Side-chain edits in a minibinder against an NlpC/P60 protein

The target is an NlpC/P60 domain-containing protein from Bacillota.

Target sequence: MFKKKVVSLLTIGMLSAAFVSPSFVSAQTTATQSASFNLPPGVTYDPSIQPIAPLDATREDKTNAVLMVAKSQLGTPYIWGTSKDRGGSGFDCSNYTAYVYRHALGYKMSGASRVQASSVGNPVPKSQMEVGDLVIFDNGAHIGIYAGNGQMIQEGGGLKKVGYLPLKPGSYWYNHITSVKRMY

Starting binder sequence: QLTPLEQYEQRYQQAARENDARLAEREAASPAAGGELPIEEENRFLAEAYGMQRRLDAMNRRLREMRRQQ

The two are predicted to dock like this:
Amino acid sequence: MFKKKVVSLLTIGMLSAAFVSPSFVSAQTTATQSASFNLPPGVTYDPSIQPIAPLDATREDKTNAVLMVAKSQLGTPYIWGTSKDRGGSGFDCSNYTAYVYRHALGYKMSGASRVQASSVGNPVPKSQMEVGDLVIFDNGAHIGIYAGNGQMIQEGGGLKKVGYLPLKPGSYWYNHITSVKRMY
Amino acid sequence: QLTPLEQYEQRYQQAARENDARLAEREAASPAAGGELPIEEENRFLAEAYGMQRRLDAMNRRLREMRRQQ
């Protein structure tokens, strides 16, 4: 009994379908890898902090998380070389930004202002500044977080506490911007 | 009569009190409901405050060095 199978038709179809299908499956399993994300330069992911926004959150949810943590620290004293992540009672400018991003997004980055200026985040034009961006002043002499509406939230010796300062034409810091860093 | 470290500590404390007084003055000048100061006035306050911040930060670093030499 000779079984006339459409072997040539099935073989061609199977090879074509198998080659295309494994490519689609690989793309779908790569979606699991893309949940681990392309982090910005100078950032590693630390999930142990249980960040407010997960790694695969929308940009909007990440922005809300960043602002939530930033605002949660309003009034925290300026103390040079200190962070609450190290048991201190206050922050300096770059330890504050590092604290905010760690607790909001699980982003671990240098607490050194010059390293944040040179090596952290993706540079964007000043004209394209968005809420959540790191704003670098005088090549890392000071750092804040853009909060929208011509304001930043920051820690420094001006207010001596976490608080808002103007960041709009004519304000003290506006002409001191040397770079803007997109973090997500 | 005071040691060099104690003299430097007193200068640091005086500079810190002056900075606190400037902050209190700005807070008292800020209108009710957290209104904005005129931008030139805010700029002048910040320039003075950051100058004092840099001085205090440098003094604190020097104090740490002097204490380490004890």

All structures and outcomes here are computed predictions, and none has been tested by experiment.

The first variant makes two edits in the binder's second helix, p.Ala47Tyr and p.Asp57Trp, and predicted affinity falls sharply. In the starting design, Ala47 rests against target Tyr172, while Asp57 hydrogen-bonds to target Tyr78 and touches target Trp80. Large rings may crowd either site, but the variant cannot be placed reliably on the target, and neither edit can be blamed alone.

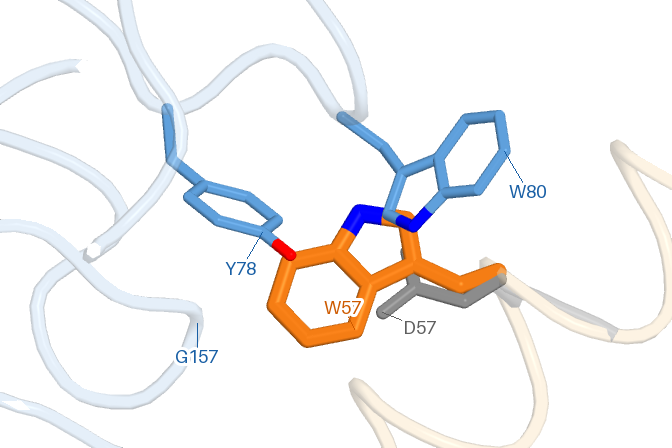
The p.Asp57Trp edit overlaid on the earlier pose, with the old side chain gray, the new one orange, and target Tyr78, Trp80 and Gly157 blue. Each close-up shows one of several predicted models, with close polar atoms joined by dashes; the text follows the consensus of the predictions, so the two can differ.

With p.Gln53Ala alone, predicted affinity falls far below that of the start. Gln53, in the second helix, lies against target Tyr78 and Gly157 and hydrogen-bonds to that glycine's backbone. The variant's pose is uncertain, but alanine is probably too short to reach these loops.

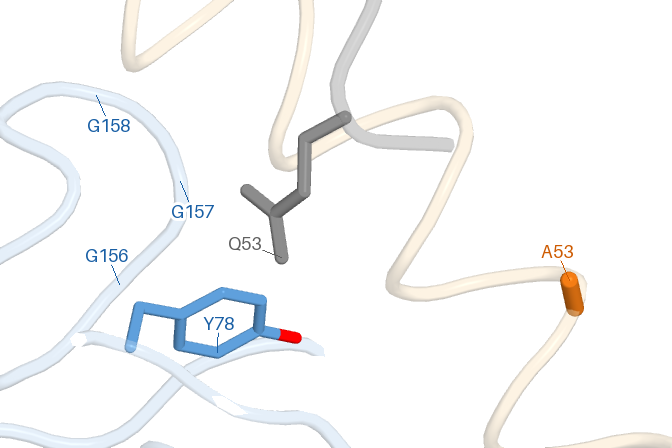
The p.Gln53Ala edit on the earlier pose, near target Tyr78 and Gly156 to Gly158.

Pairing p.Asp57Gln with p.Arg64Ser makes predicted affinity fall. Both original residues touch target Trp80, and Asp57 also bonds to target Tyr78. Glutamine lacks aspartate's charge and serine lacks arginine's reach, so either could loosen this end of the helix, though no dependable pose shows how.

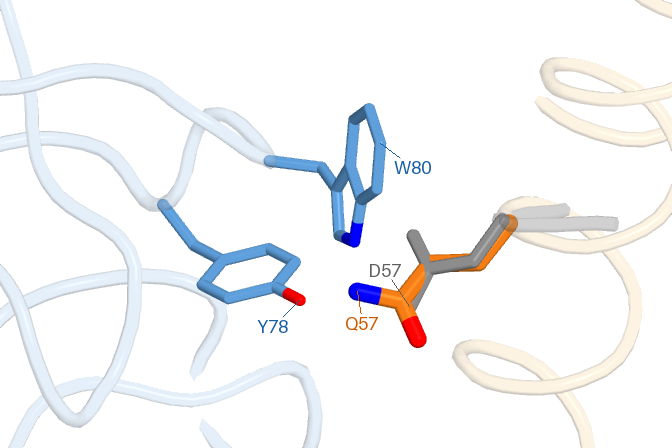
The p.Asp57Gln edit on the earlier pose, beside target Tyr78 and Trp80.

Next come p.Asn19Leu and p.Asn43Gly, and predicted affinity falls steeply. Asn19, in the first helix, only grazes target Gly157 and Lys160. Asn43, in the second, hydrogen-bonds to the backbone of target Gly170 and Tyr172 and lies against Ser171 between them. Glycine has no side chain for those bonds and tends to destabilize helices, making it the likelier cause, although the edits are not separated and the new pose is unresolved.

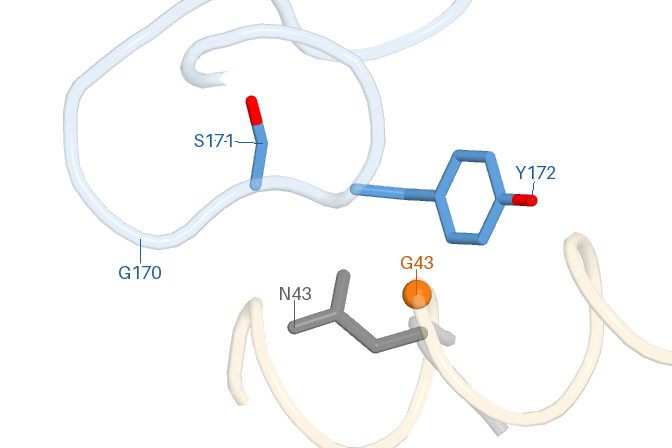
The p.Asn43Gly edit on the earlier pose, with target Gly170, Ser171 and Tyr172.

The single edit p.Arg26Tyr, in the first helix, makes predicted affinity rise sharply. Arginine hardly reaches target Leu159, whereas tyrosine settles against it, and an aromatic ring plausibly suits that nonpolar side chain better than a charged group does. Other contacts shift too. Binder Tyr50 and Gln53 gain hydrogen bonds to the backbone of target Ala141 and Gly156, respectively, while Tyr50 leaves target Tyr172 and binder Phe45 leaves target Gly158. This becomes the best design so far.

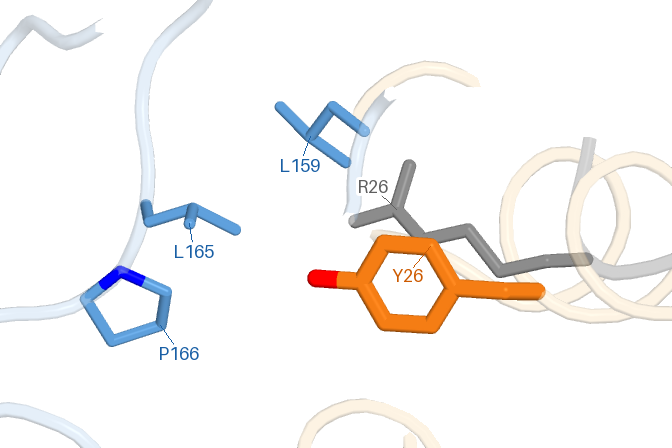
The p.Arg26Tyr edit with target Leu159, Leu165 and Pro166.

On that background, p.Asp20Gln and p.Gln53Leu bring a large fall in predicted affinity. Asp20, in the first helix, forms a salt bridge with target Lys160 that neutral glutamine cannot keep. Leucine cannot make Gln53's hydrogen bond to target Gly156, and its branched shape may fit poorly there. With no reliable pose, both explanations remain open.

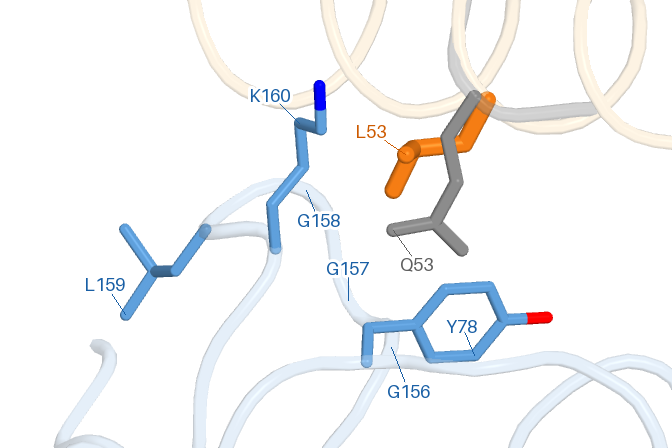
The p.Gln53Leu edit on the earlier pose, near target Tyr78 and Gly156 to Lys160.

When p.Asp20Gly comes with p.Leu56Phe, predicted affinity falls. Glycine gives up the salt bridge to target Lys160. In the second helix, Leu56 has no lasting contact with the target, and its replacement only brushes that same lysine. A glancing ring seems a poor trade for a charge pair.

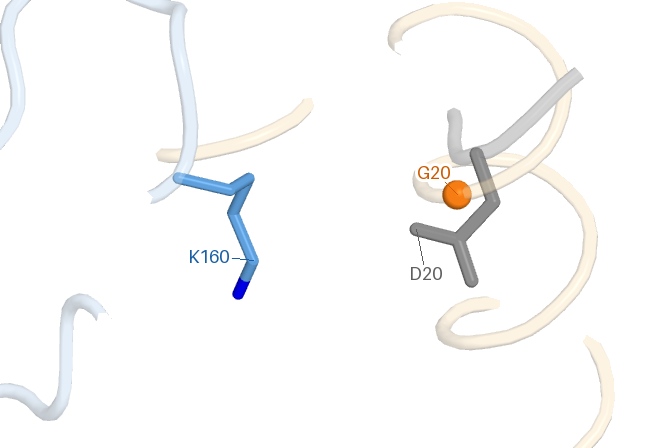
The p.Asp20Gly edit beside target Lys160.

The next variant carries p.Asn43Leu and p.Ala49Gln, and predicted affinity falls a long way. Leucine is close to asparagine in size, but its side chain cannot bond to the backbone of target Gly170 and Tyr172. Binder Ala49 sits against target Gly158, where a longer polar side chain could also be costly. The new contacts cannot be modelled with confidence.

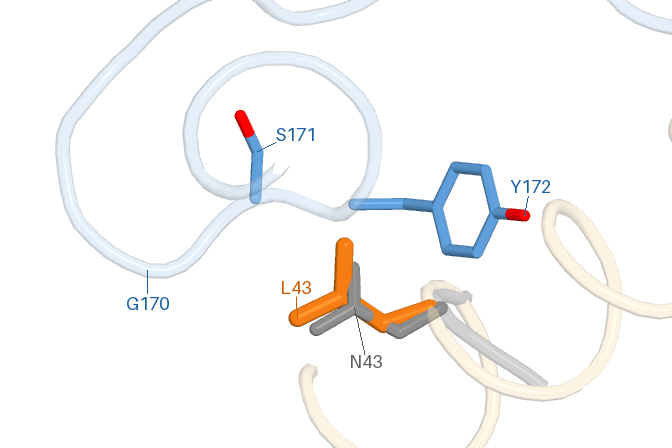
The p.Asn43Leu edit on the earlier pose, with target Gly170, Ser171 and Tyr172.

With p.Ile39Phe and p.Ala49Leu, both in the second helix, predicted affinity rises. Ile39 touches target Gly170 and Ser171, while Phe39 spans target Lys168 and Gly170. Leu49 keeps alanine's contact with target Gly158. Glycines leave the backbone exposed, and larger nonpolar side chains may cover it more fully. The pair shares the credit, and both edits enter the best design so far.

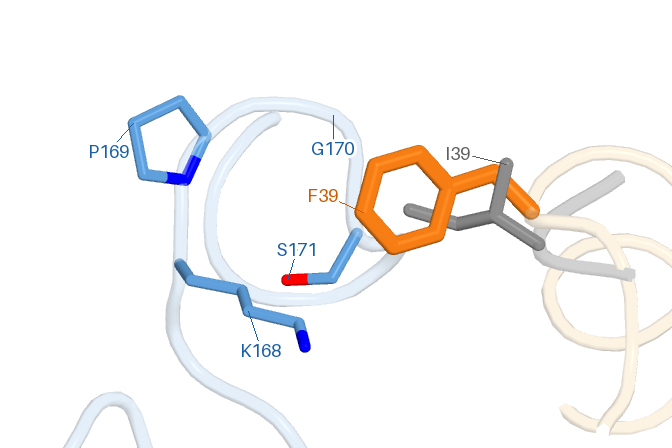
The p.Ile39Phe edit along target Lys168, Pro169, Gly170 and Ser171.

Adding p.Leu23Ile and p.Leu46Tyr makes predicted affinity fall. In the first helix, Ile23 meets target Leu159 and Lys160 just as leucine does. In the second, Tyr46 keeps leucine's contacts with target Leu165 and Tyr172 and adds target Pro166. These contacts do not explain the loss.

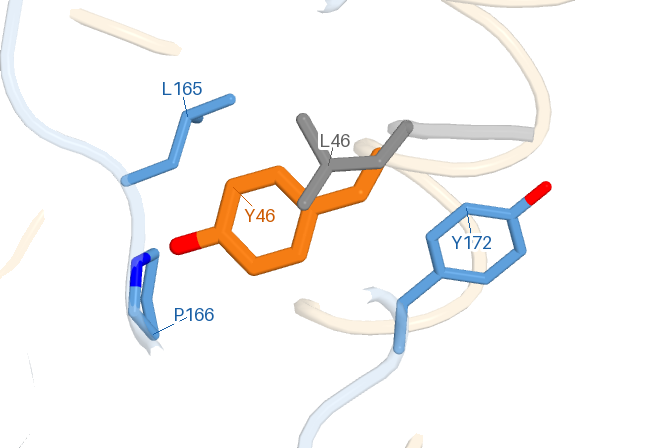
The p.Leu46Tyr edit among target Leu165, Pro166 and Tyr172.

After p.Gln53Met and p.Arg64His, predicted affinity holds roughly steady. Met53 loses the hydrogen bond to target Gly156 but still lies against it and target Tyr78. His64 gives up what is by now a faint contact with target Trp80. Set beside the alanine and leucine variants, this suggests that a long, unbranched shape matters more at position 53 than the hydrogen bond. Neither edit is kept.

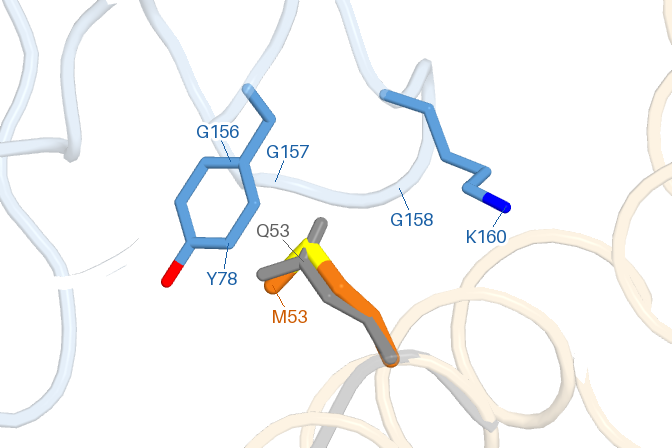
The p.Gln53Met edit near target Tyr78, Gly156 to Gly158 and Lys160.

Combining p.Glu27Ile with p.Asp57Phe gives a steep fall in predicted affinity. Glu27, in the first helix, forms a salt bridge with target Lys161, and Asp57 hydrogen-bonds to target Tyr78. Nonpolar replacements can make neither interaction, so either loss may contribute, though the variant has no trustworthy pose.

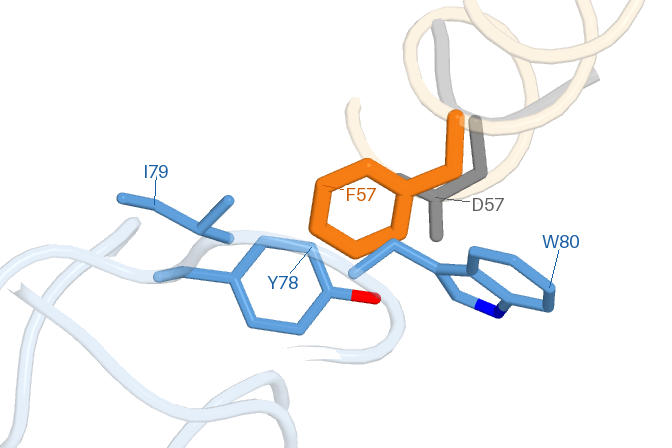
The p.Asp57Phe edit on the earlier pose, beside target Tyr78, Ile79 and Trp80.

For p.Tyr26Phe with p.Asn43Glu, predicted affinity falls heavily. The pose is uncertain, but phenylalanine retains a ring that could still cover target Leu159. Glutamate is longer than asparagine and lacks its hydrogen-bond donor, so it probably matches the backbone of target Gly170 and Tyr172 poorly. That reading agrees with the glycine and leucine variants at position 43, although each includes a second edit.

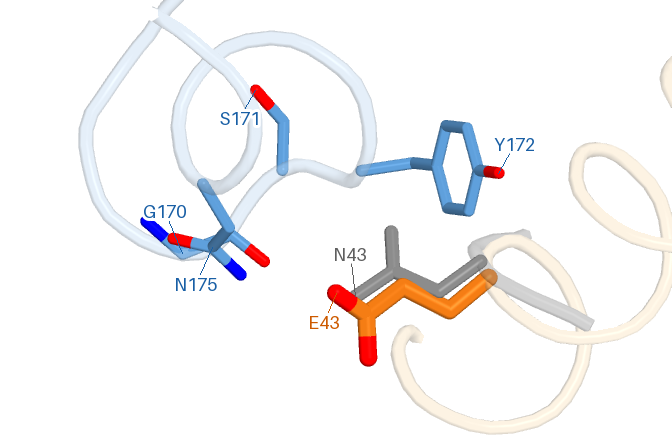
The p.Asn43Glu edit on the earlier pose, with target Gly170 to Tyr172 and Asn175.

Introducing p.Pro31Arg and p.Asn60Glu makes predicted affinity rise. Position 31, in the first helix, has no stable target contact before or after. Glu60, in the second, skims target Trp80, where asparagine makes no lasting contact. One turn along, binder Arg64 now rests on that tryptophan and hydrogen-bonds to its backbone. Glutamate may help position the arginine, or removing proline may steady the first helix. Both edits are carried forward.

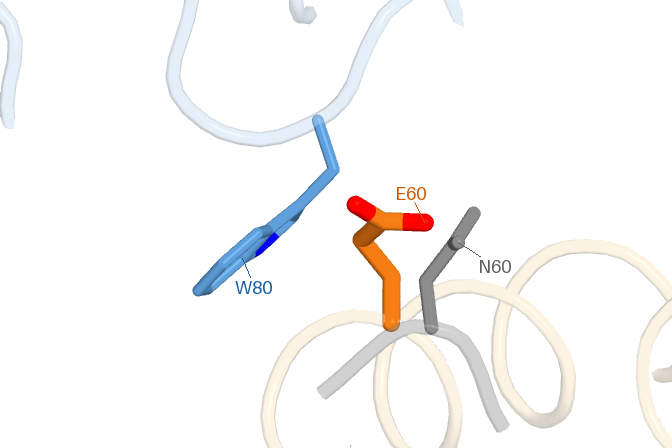
The p.Asn60Glu edit near target Trp80.

With p.Glu27Arg and p.Leu46Tyr, predicted affinity falls far below that of the best design so far. Arg27 puts a positive charge beside target Lys161, presumably turning a salt bridge into repulsion. Tyr46 again adds target Pro166 to leucine's contacts, but binder Glu42 loses that proline and binder Tyr26 loses target Leu159. Binder Gln53 also shifts its hydrogen bonding from target Gly156 to Gly157 and Gly158. Either edit could drive this rearrangement.

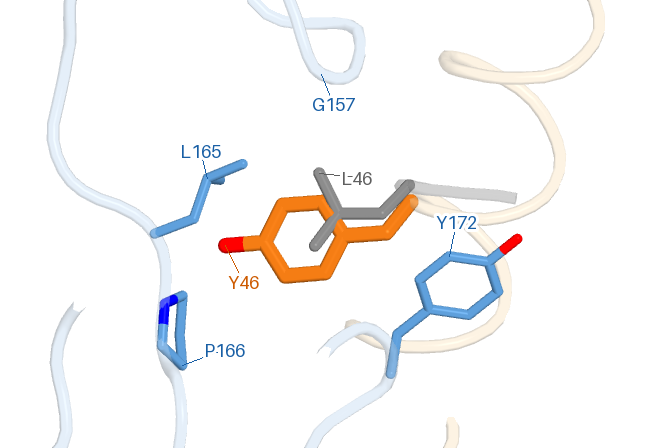
The p.Leu46Tyr edit with target Gly157, Leu165, Pro166 and Tyr172.

The best design overall carries p.Arg26Tyr, p.Pro31Arg, p.Ile39Phe, p.Ala49Leu and p.Asn60Glu. Its predicted affinity is far above that of the start, and its interface is modelled with confidence.

Final binder sequence: QLTPLEQYEQRYQQAARENDARLAEYEAASRAAGGELPFEEENRFLAELYGMQRRLDAMERRLREMRRQQ

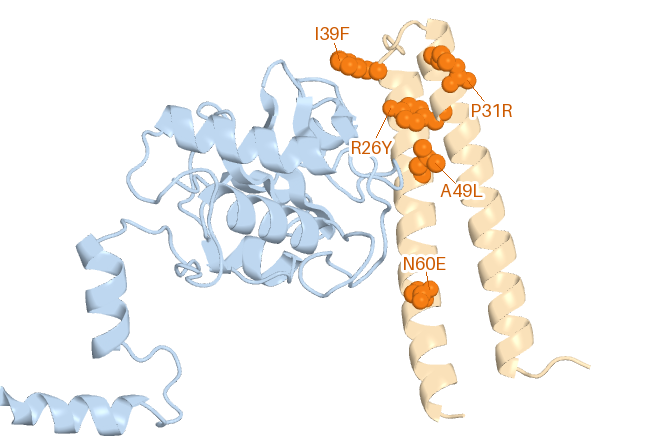
The whole final complex, with the target pale blue, the binder pale orange and side chains that differ from the start as orange spheres.

Along the binder's first helix, the predictions favor acidic residues at 20 and 27 facing target Lys160 and Lys161, with leucine at 23 and an aromatic ring at 26 covering target Leu159. Along the second, they favor nonpolar Phe39 and Leu49 over the target's glycine-bearing loops, Leu46 against target Leu165 and Tyr172, and a small residue at 47. Binder Asn43 and Tyr50 supply hydrogen bonds to the target backbone, though Tyr50 is never varied. Position 53 appears to need a long, unbranched side chain, while binder Asp57, Arg61 and Arg64 engage the target's Tyr78 and Trp80 patch.

The predictions disfavor removing or reversing the acidic charges at 20, 27 and 57, replacing Asn43, shortening or branching residue 53, and placing tyrosine at 46 or 47. Most of these preferences are inferred from paired edits, and only the gain from Tyr26 and the loss from Ala53 rest on edits made alone.